Engineer: The target is a PPIC-type PPIASE domain-containing protein from Psychroflexus.

Target sequence: MKKTFYLFLFFSFIFCQFLSAQPELFRNNFNEYKDFGLSKRQIQELKKEGELIIFNRDKHTTRFAKKLFNKKVGRTVKEKRRTGKEEYEVIARKKILHYRINYIFFDGDKNSYKSIEKSRQRMLNLLEKDYNFESIARQYSMDQNRYKGGDSGWFKIESVNEDFKNAITNTMRYADEVFRVDLPEQNWYYLIKKSYSPQKIEEILVIKRKN

Starting minibinder: MTIEEIIEVLEEGDESPLFSLSDIHAELAKYVEENGTEESKEKLEKLEDEGPEFDRDELLKVAKEIKES

Folding the sequences together gives this model.
Amino acid sequence: MKKTFYLFLFFSFIFCQFLSAQPELFRNNFNEYKDFGLSKRQIQELKKEGELIIFNRDKHTTRFAKKLFNKKVGRTVKEKRRTGKEEYEVIARKKILHYRINYIFFDGDKNSYKSIEKSRQRMLNLLEKDYNFESIARQYSMDQNRYKGGDSGWFKIESVNEDFKNAITNTMRYADEVFRVDLPEQNWYYLIKKSYSPQKIEEILVIKRKN
Amino acid sequence: MTIEEIIEVLEEGDESPLFSLSDIHAELAKYVEENGTEESKEKLEKLEDEGPEFDRDELLKVAKEIKES
């Protein structure tokens, strides 16, 4: 009895973290280094020399990141840290296509599909009456991006689930179109607004060399 | 985002491609720019100077300190 109580309490903490966690769009075996035109062999050799890090001009806005973005390929930034001197070399630079959407997330583990679909239809009816999508997302979305009105930020399409990717990249969709996406294997369901045009954003591949 | 919302996200401890530590730092930086004191700006700058990459626990600690300032 006492052992079962502690195990249940421990599971409750883990379960609560997963329930309150921002839902992850499925990402498996994503090779982020391919965008820079590097071969598998080149990546393996570089990883022997140090740690590979990608900086995105829109996401990484610190003073240090700006220094790296100002360097030409092959140039370094040297920093003295508590753990010793660190050397960062810019290996590659490229403008990479990114997508950005607003969405409302429905967790199928918490609500039945039938209930979720009733909610989605009700929200579509509200949108037809000129209610604001971002306000609906802030109020009803079941993930942490609700605090930003469902704003995904800029992401690379190769990092997301195939069905999500196909829905977002569908050339028949128009600006501000609202549509459903279902990820039934994950039990995840969405309303998505095509709120942004795709944009190329600068990224740099950097190696933090071993001392 | 509000400072309370930023702290809540950090305390939950999960990461995703769509809401990474870099994204959370960007929200904190925006909050400080719009609502911060000179003290809170200094705390954020000190964190940013300590490394190019963020640790969740350090970011949470600084966010809590900014809330109190």

Analyst: Every structure and outcome here is a computer prediction, with no laboratory measurement behind it.

Engineer: The first step combines Glu5→Pro, Phe19→Tyr and Glu58→Asp. Binder Glu5 pairs with target Arg138 and leans on Tyr147, Phe19 rests against target Gln144 and Lys148, and Glu58 has no lasting contact. What happens?

Analyst: The modelled interaction gets much weaker, with no reliable placement of the binder. Proline could disrupt the first helix and cannot form a salt bridge, but the substitutions aren't separable.

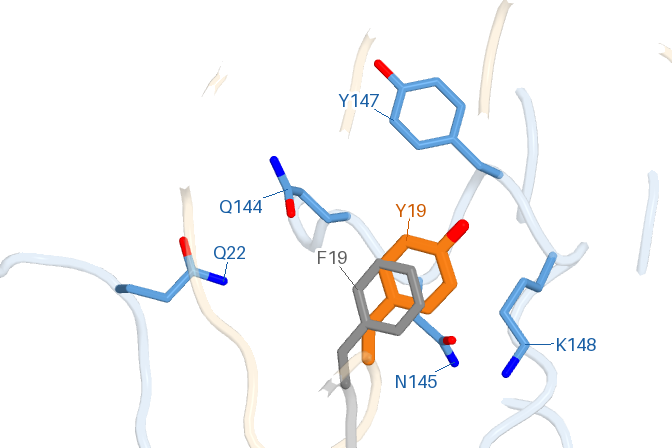
Phe19→Tyr near target Gln144, Tyr147 and Lys148, with the old side chain gray, the new one orange and target residues blue. Only one of the repeated predictions is pictured each time, with dashes for its possible hydrogen bonds; the description keeps to bonds found in a majority of the models.

Engineer: What about Glu27→Asp, in the second helix, where the glutamate lies against target Lys148?

Analyst: Predicted binding holds level. The aspartate adds a salt bridge to Lys148, but either acid seems to serve, and the starting design remains the baseline.

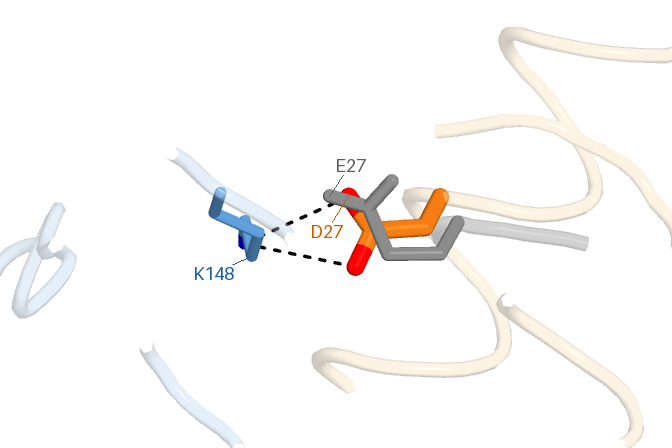
Glu27→Asp beside target Lys148.

Engineer: Next come Glu12→Lys, Asp23→Glu and Glu53→Asp. Binder Glu12 hydrogen-bonds to target Gln144, Asp23 grazes target Lys59, and Glu53 sits near the like-charged target Glu51.

Analyst: This set underperforms in silico and is dropped. Its position on the target is uncertain. Lys12 may be unwelcome near target Arg146, and Asp53 keeps the negative charge, though neither is tested alone.

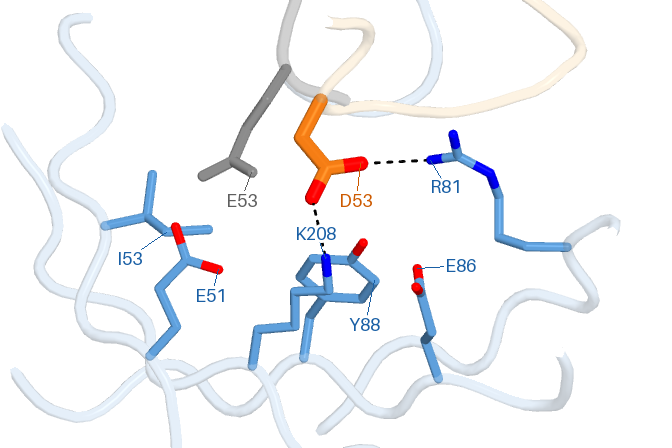
Glu53→Asp with target Glu51, Arg81 and Tyr88.

Engineer: And Leu18→Phe? That loop leucine nestles against target Leu25, Ser152 and Phe155.

Analyst: It is predicted to boost binding and becomes the baseline. The ring keeps those neighbours and also reaches target Phe26 and Tyr103, so it plausibly fits this aromatic patch better than leucine.

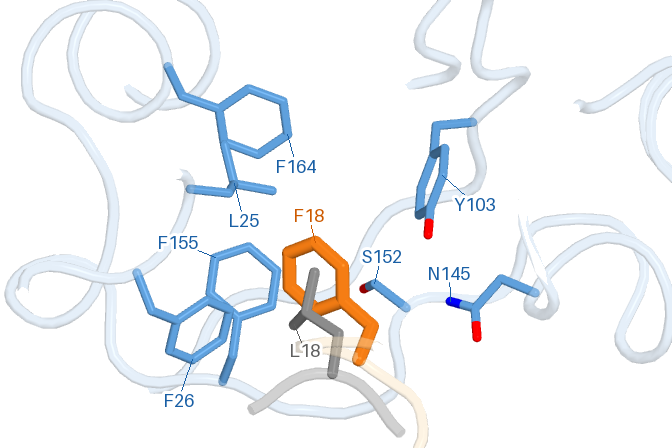
Leu18→Phe among target Leu25, Phe26, Tyr103 and Phe155.

Engineer: In the second helix, Ser22 hydrogen-bonds to target His60. How does Ser22→Asp fare?

Analyst: The modelled interaction gets stronger, so Asp22 joins Phe18 in the baseline. It preserves the hydrogen bond and also meets target Lys59. A short, negative side chain probably suits that positive neighbourhood.

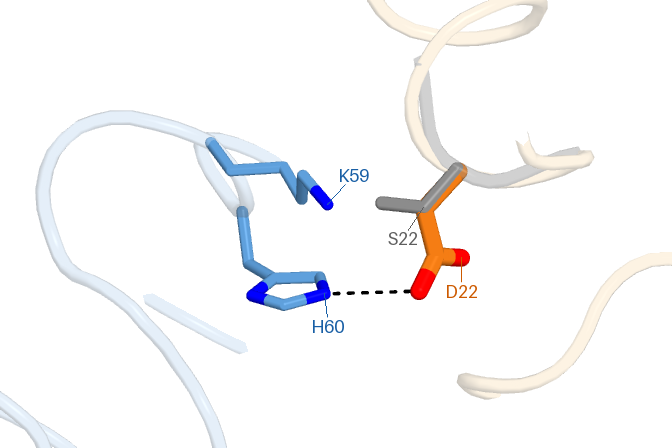
Ser22→Asp next to target Lys59 and His60.

Engineer: Now take Glu5→Phe, Glu12→Gln and Phe19→Tyr. The old residues engage target Arg138 and Tyr147, Gln144, and Gln144 and Lys148, respectively.

Analyst: Predicted binding falls sharply, no dependable arrangement emerges, and the baseline stands. Removing acids facing a basic surface could be responsible. However, Tyr19 appears here and in the first step, so it is also a suspect.

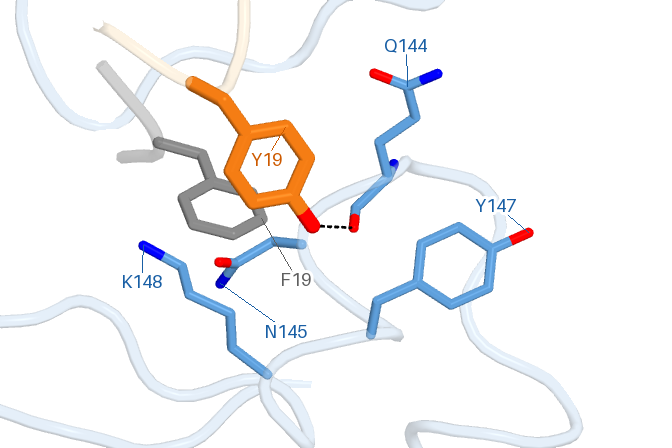
Phe19→Tyr with target Gln144, Asn145, Tyr147 and Lys148.

Engineer: Suppose the only substitution is Glu5→Asp, shortening the acid that meets target Arg138 and Tyr147.

Analyst: It performs about equally in silico and isn't adopted. Asp5 keeps both partners, suggesting that either length works. Binder Glu12 gains a salt bridge to target Arg146 and a hydrogen bond to Tyr147, without evident benefit.

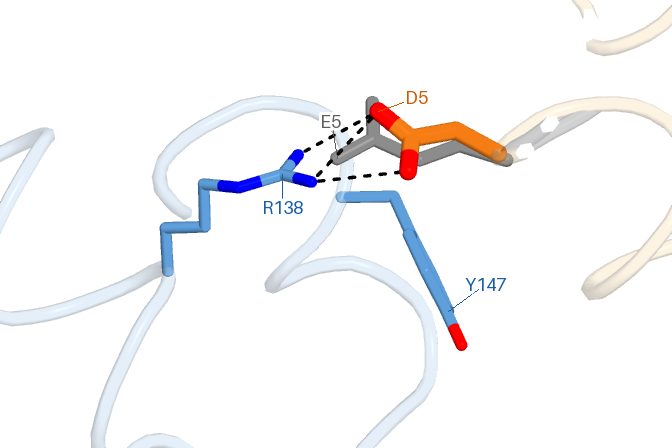
Glu5→Asp facing target Arg138 and Tyr147.

Engineer: What does Gly51→Asn do? This loop glycine only brushes target Arg81.

Analyst: It is predicted to diminish binding greatly, so glycine stays. The binder shifts, and Asn51 finds no steady partner. Binder Asp49 loses its backbone hydrogen bond to target Arg81, Pro52 leaves target Phe55, and Phe18 leaves target Phe26. The loop may need glycine's small size or backbone freedom.

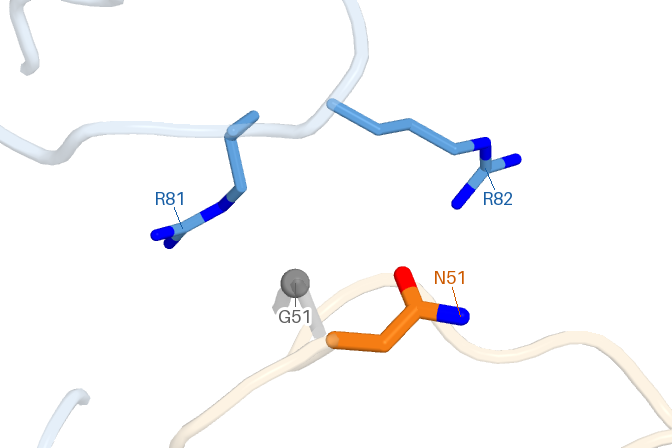
Gly51→Asn near target Arg81 and Arg82.

Engineer: Consider Asp22→Tyr, replacing the acid that touches target Lys59 and hydrogen-bonds to His60.

Analyst: The tyrosine underperforms in silico and is set aside. It rests on His60 without the hydrogen bond that serine and aspartate both make, and binder Asp23 loses its salt bridge to Lys59. The site apparently prefers a compact polar group.

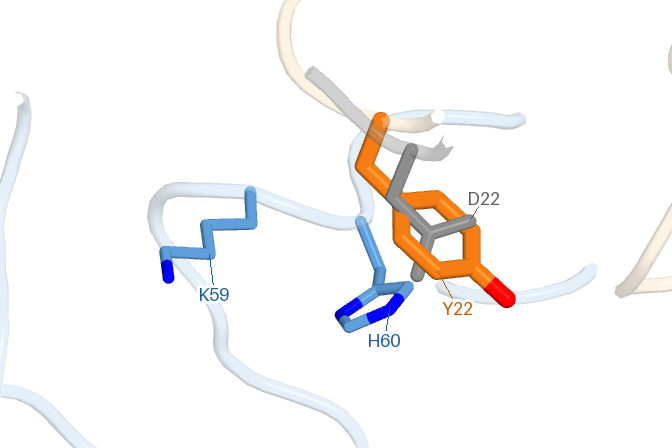
Asp22→Tyr beside target Lys59 and His60.

Engineer: Another step joins Phe18→Leu, Ala26→Gly and Pro52→Glu. Binder Phe18 occupies the patch around target Phe26, Tyr103 and Phe155, Ala26 skims target Lys59, and Pro52 sits against target Phe55, Phe64 and Tyr88.

Analyst: The modelled interaction becomes far weaker, the docking is unresolved, and none is kept. Leucine undoes an earlier gain, glycine can loosen a helix, and glutamate brings charge to an aromatic surface. Any of these could contribute.

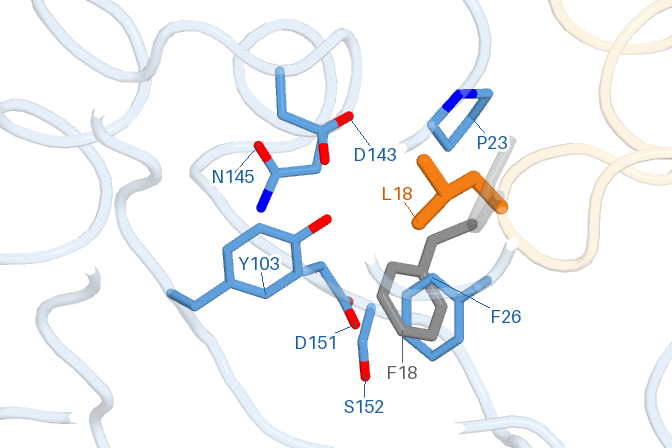
Phe18→Leu with target Phe26, Tyr103 and Ser152.

Engineer: How about Phe54→Trp, at a loop position in marginal contact with target Thr62?

Analyst: Predicted binding is essentially unchanged, as is the baseline. Tryptophan settles against Thr62, but that small polar residue probably offers a larger ring little to bury.

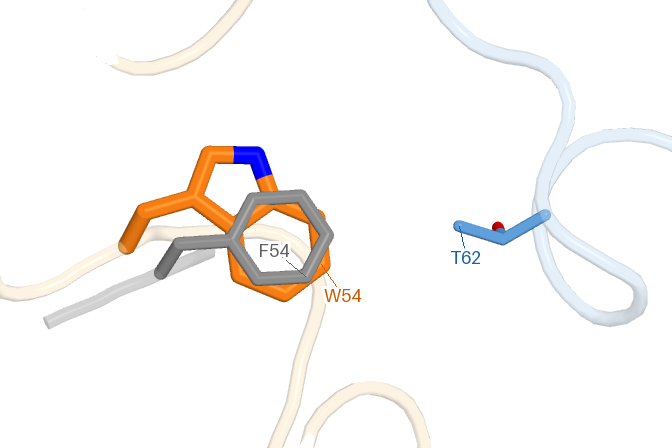
Phe54→Trp near target Thr62.

Engineer: Asp23→Asn removes the charge from a second-helix residue that forms a salt bridge with target Lys59. Does it matter?

Analyst: The two are comparable in silico, and Asp23 stays. Asparagine hardly reaches Lys59, so the bridge seems dispensable, perhaps because binder Asp22 still supplies a negative charge nearby.

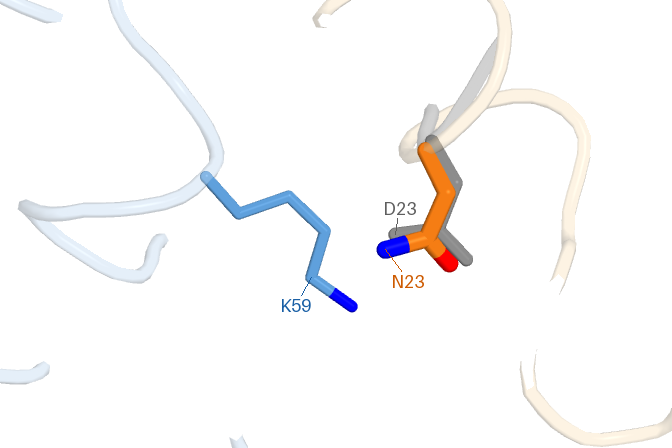
Asp23→Asn beside target Lys59.

Engineer: Then there are Glu5→Asp, Ser16→Thr and Glu53→Lys together. Binder Glu5 meets target Arg138 and Tyr147, Ser16 lightly touches target Gln144, and Glu53 lies near target Glu51.

Analyst: This combination outperforms the baseline in silico and replaces it. Lys53 forms a salt bridge with Glu51, Asp5 retains its partners, and Thr16 grazes target Asn145. Binder Glu12 again engages target Arg146 and Tyr147, while Pro17 leaves target Leu25. Since Asp5 alone was neutral, turning repulsion into attraction at position 53 is a plausible explanation, though it isn't isolated.

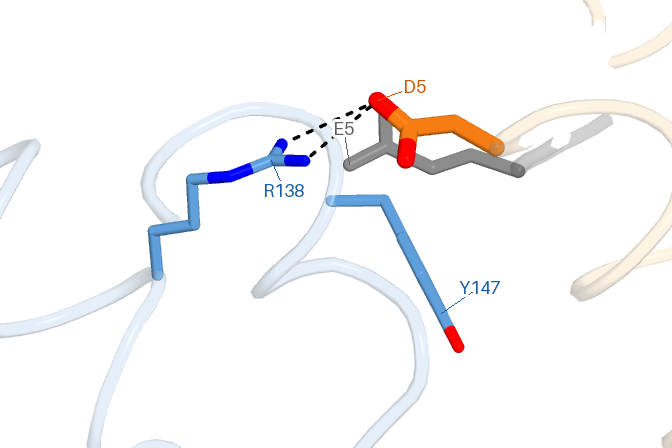
Glu5→Asp with target Arg138 and Tyr147.

Engineer: What follows from Phe18→Ser? The ring currently contacts target Phe26, Tyr103, Ser152, Phe155 and Phe164.

Analyst: The modelled interaction stays about as strong, and Phe18 remains. Serine keeps only Phe26, so the contacts don't explain this result. Phenylalanine beat leucine earlier, but it doesn't appear essential in this baseline.

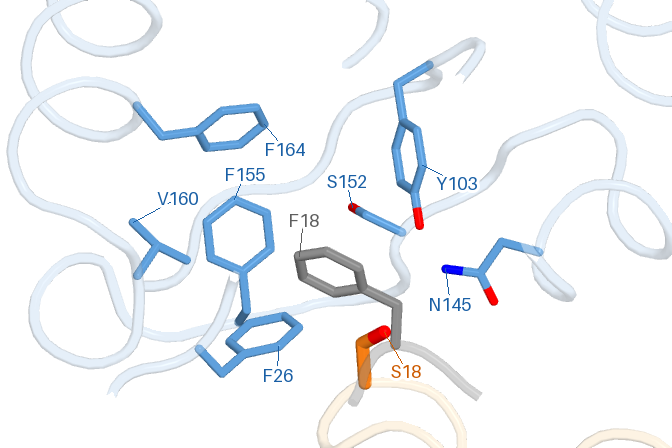
Phe18→Ser amid target Phe26, Tyr103, Phe155 and Phe164.

Engineer: And Glu45→Lys, in the third helix, where the glutamate just reaches target Arg63?

Analyst: The reversal is predicted to diminish binding severely, and it is not retained. No convincing complex emerges. Lysine may repel Arg63, which also pairs with binder Asp49, so charge could matter even where contact is slight.

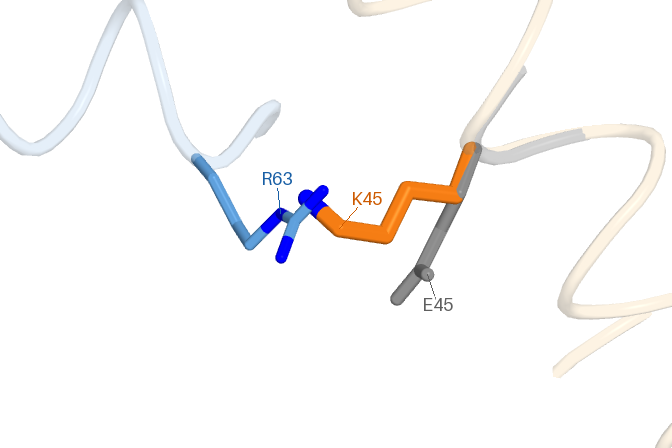
Glu45→Lys near target Arg63, with the variant overlaid on the earlier design's pose.

Engineer: Which design comes out best overall?

Analyst: The one carrying Glu5→Asp, Ser16→Thr, Leu18→Phe, Ser22→Asp and Glu53→Lys. It far outperforms the start in silico, with a confidently predicted interface.

Final sequence: MTIEDIIEVLEEGDETPFFSLDDIHAELAKYVEENGTEESKEKLEKLEDEGPKFDRDELLKVAKEIKES

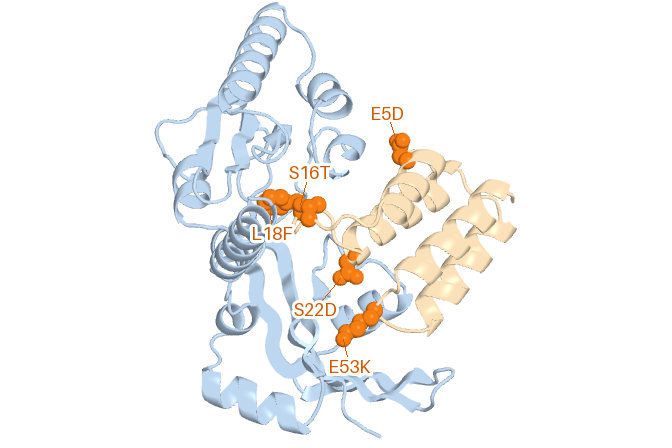
The final complex, with the target pale blue, the binder pale orange and side chains differing from the start as orange spheres.

Engineer: So what does this target want from a binder?

Analyst: The predictions favor acids facing its basic residues: binder position 5 at Arg138, 12 at Arg146, 22 by Lys59 and His60, and 45 and 49 near Arg63. Position 53 appears to suit lysine, opposite target Glu51.

For packing, the favored design lays its first helix along target Tyr147, Phe19 against target Gln144 and Lys148, and Pro52 on target Phe55, Phe64 and Tyr88, although these contacts aren't tested individually. At 18, phenylalanine is preferred to leucine, yet serine is tolerated in the final design. The substitutions tried singly at 23, 27 and 54 make little difference.

The predictions argue for keeping Gly51 and avoiding lysine at 45 or tyrosine at 22. More tentatively, because the evidence comes from combinations, they discourage removing the acids at 5 and 12, putting tyrosine at 19, or placing glutamate at 52.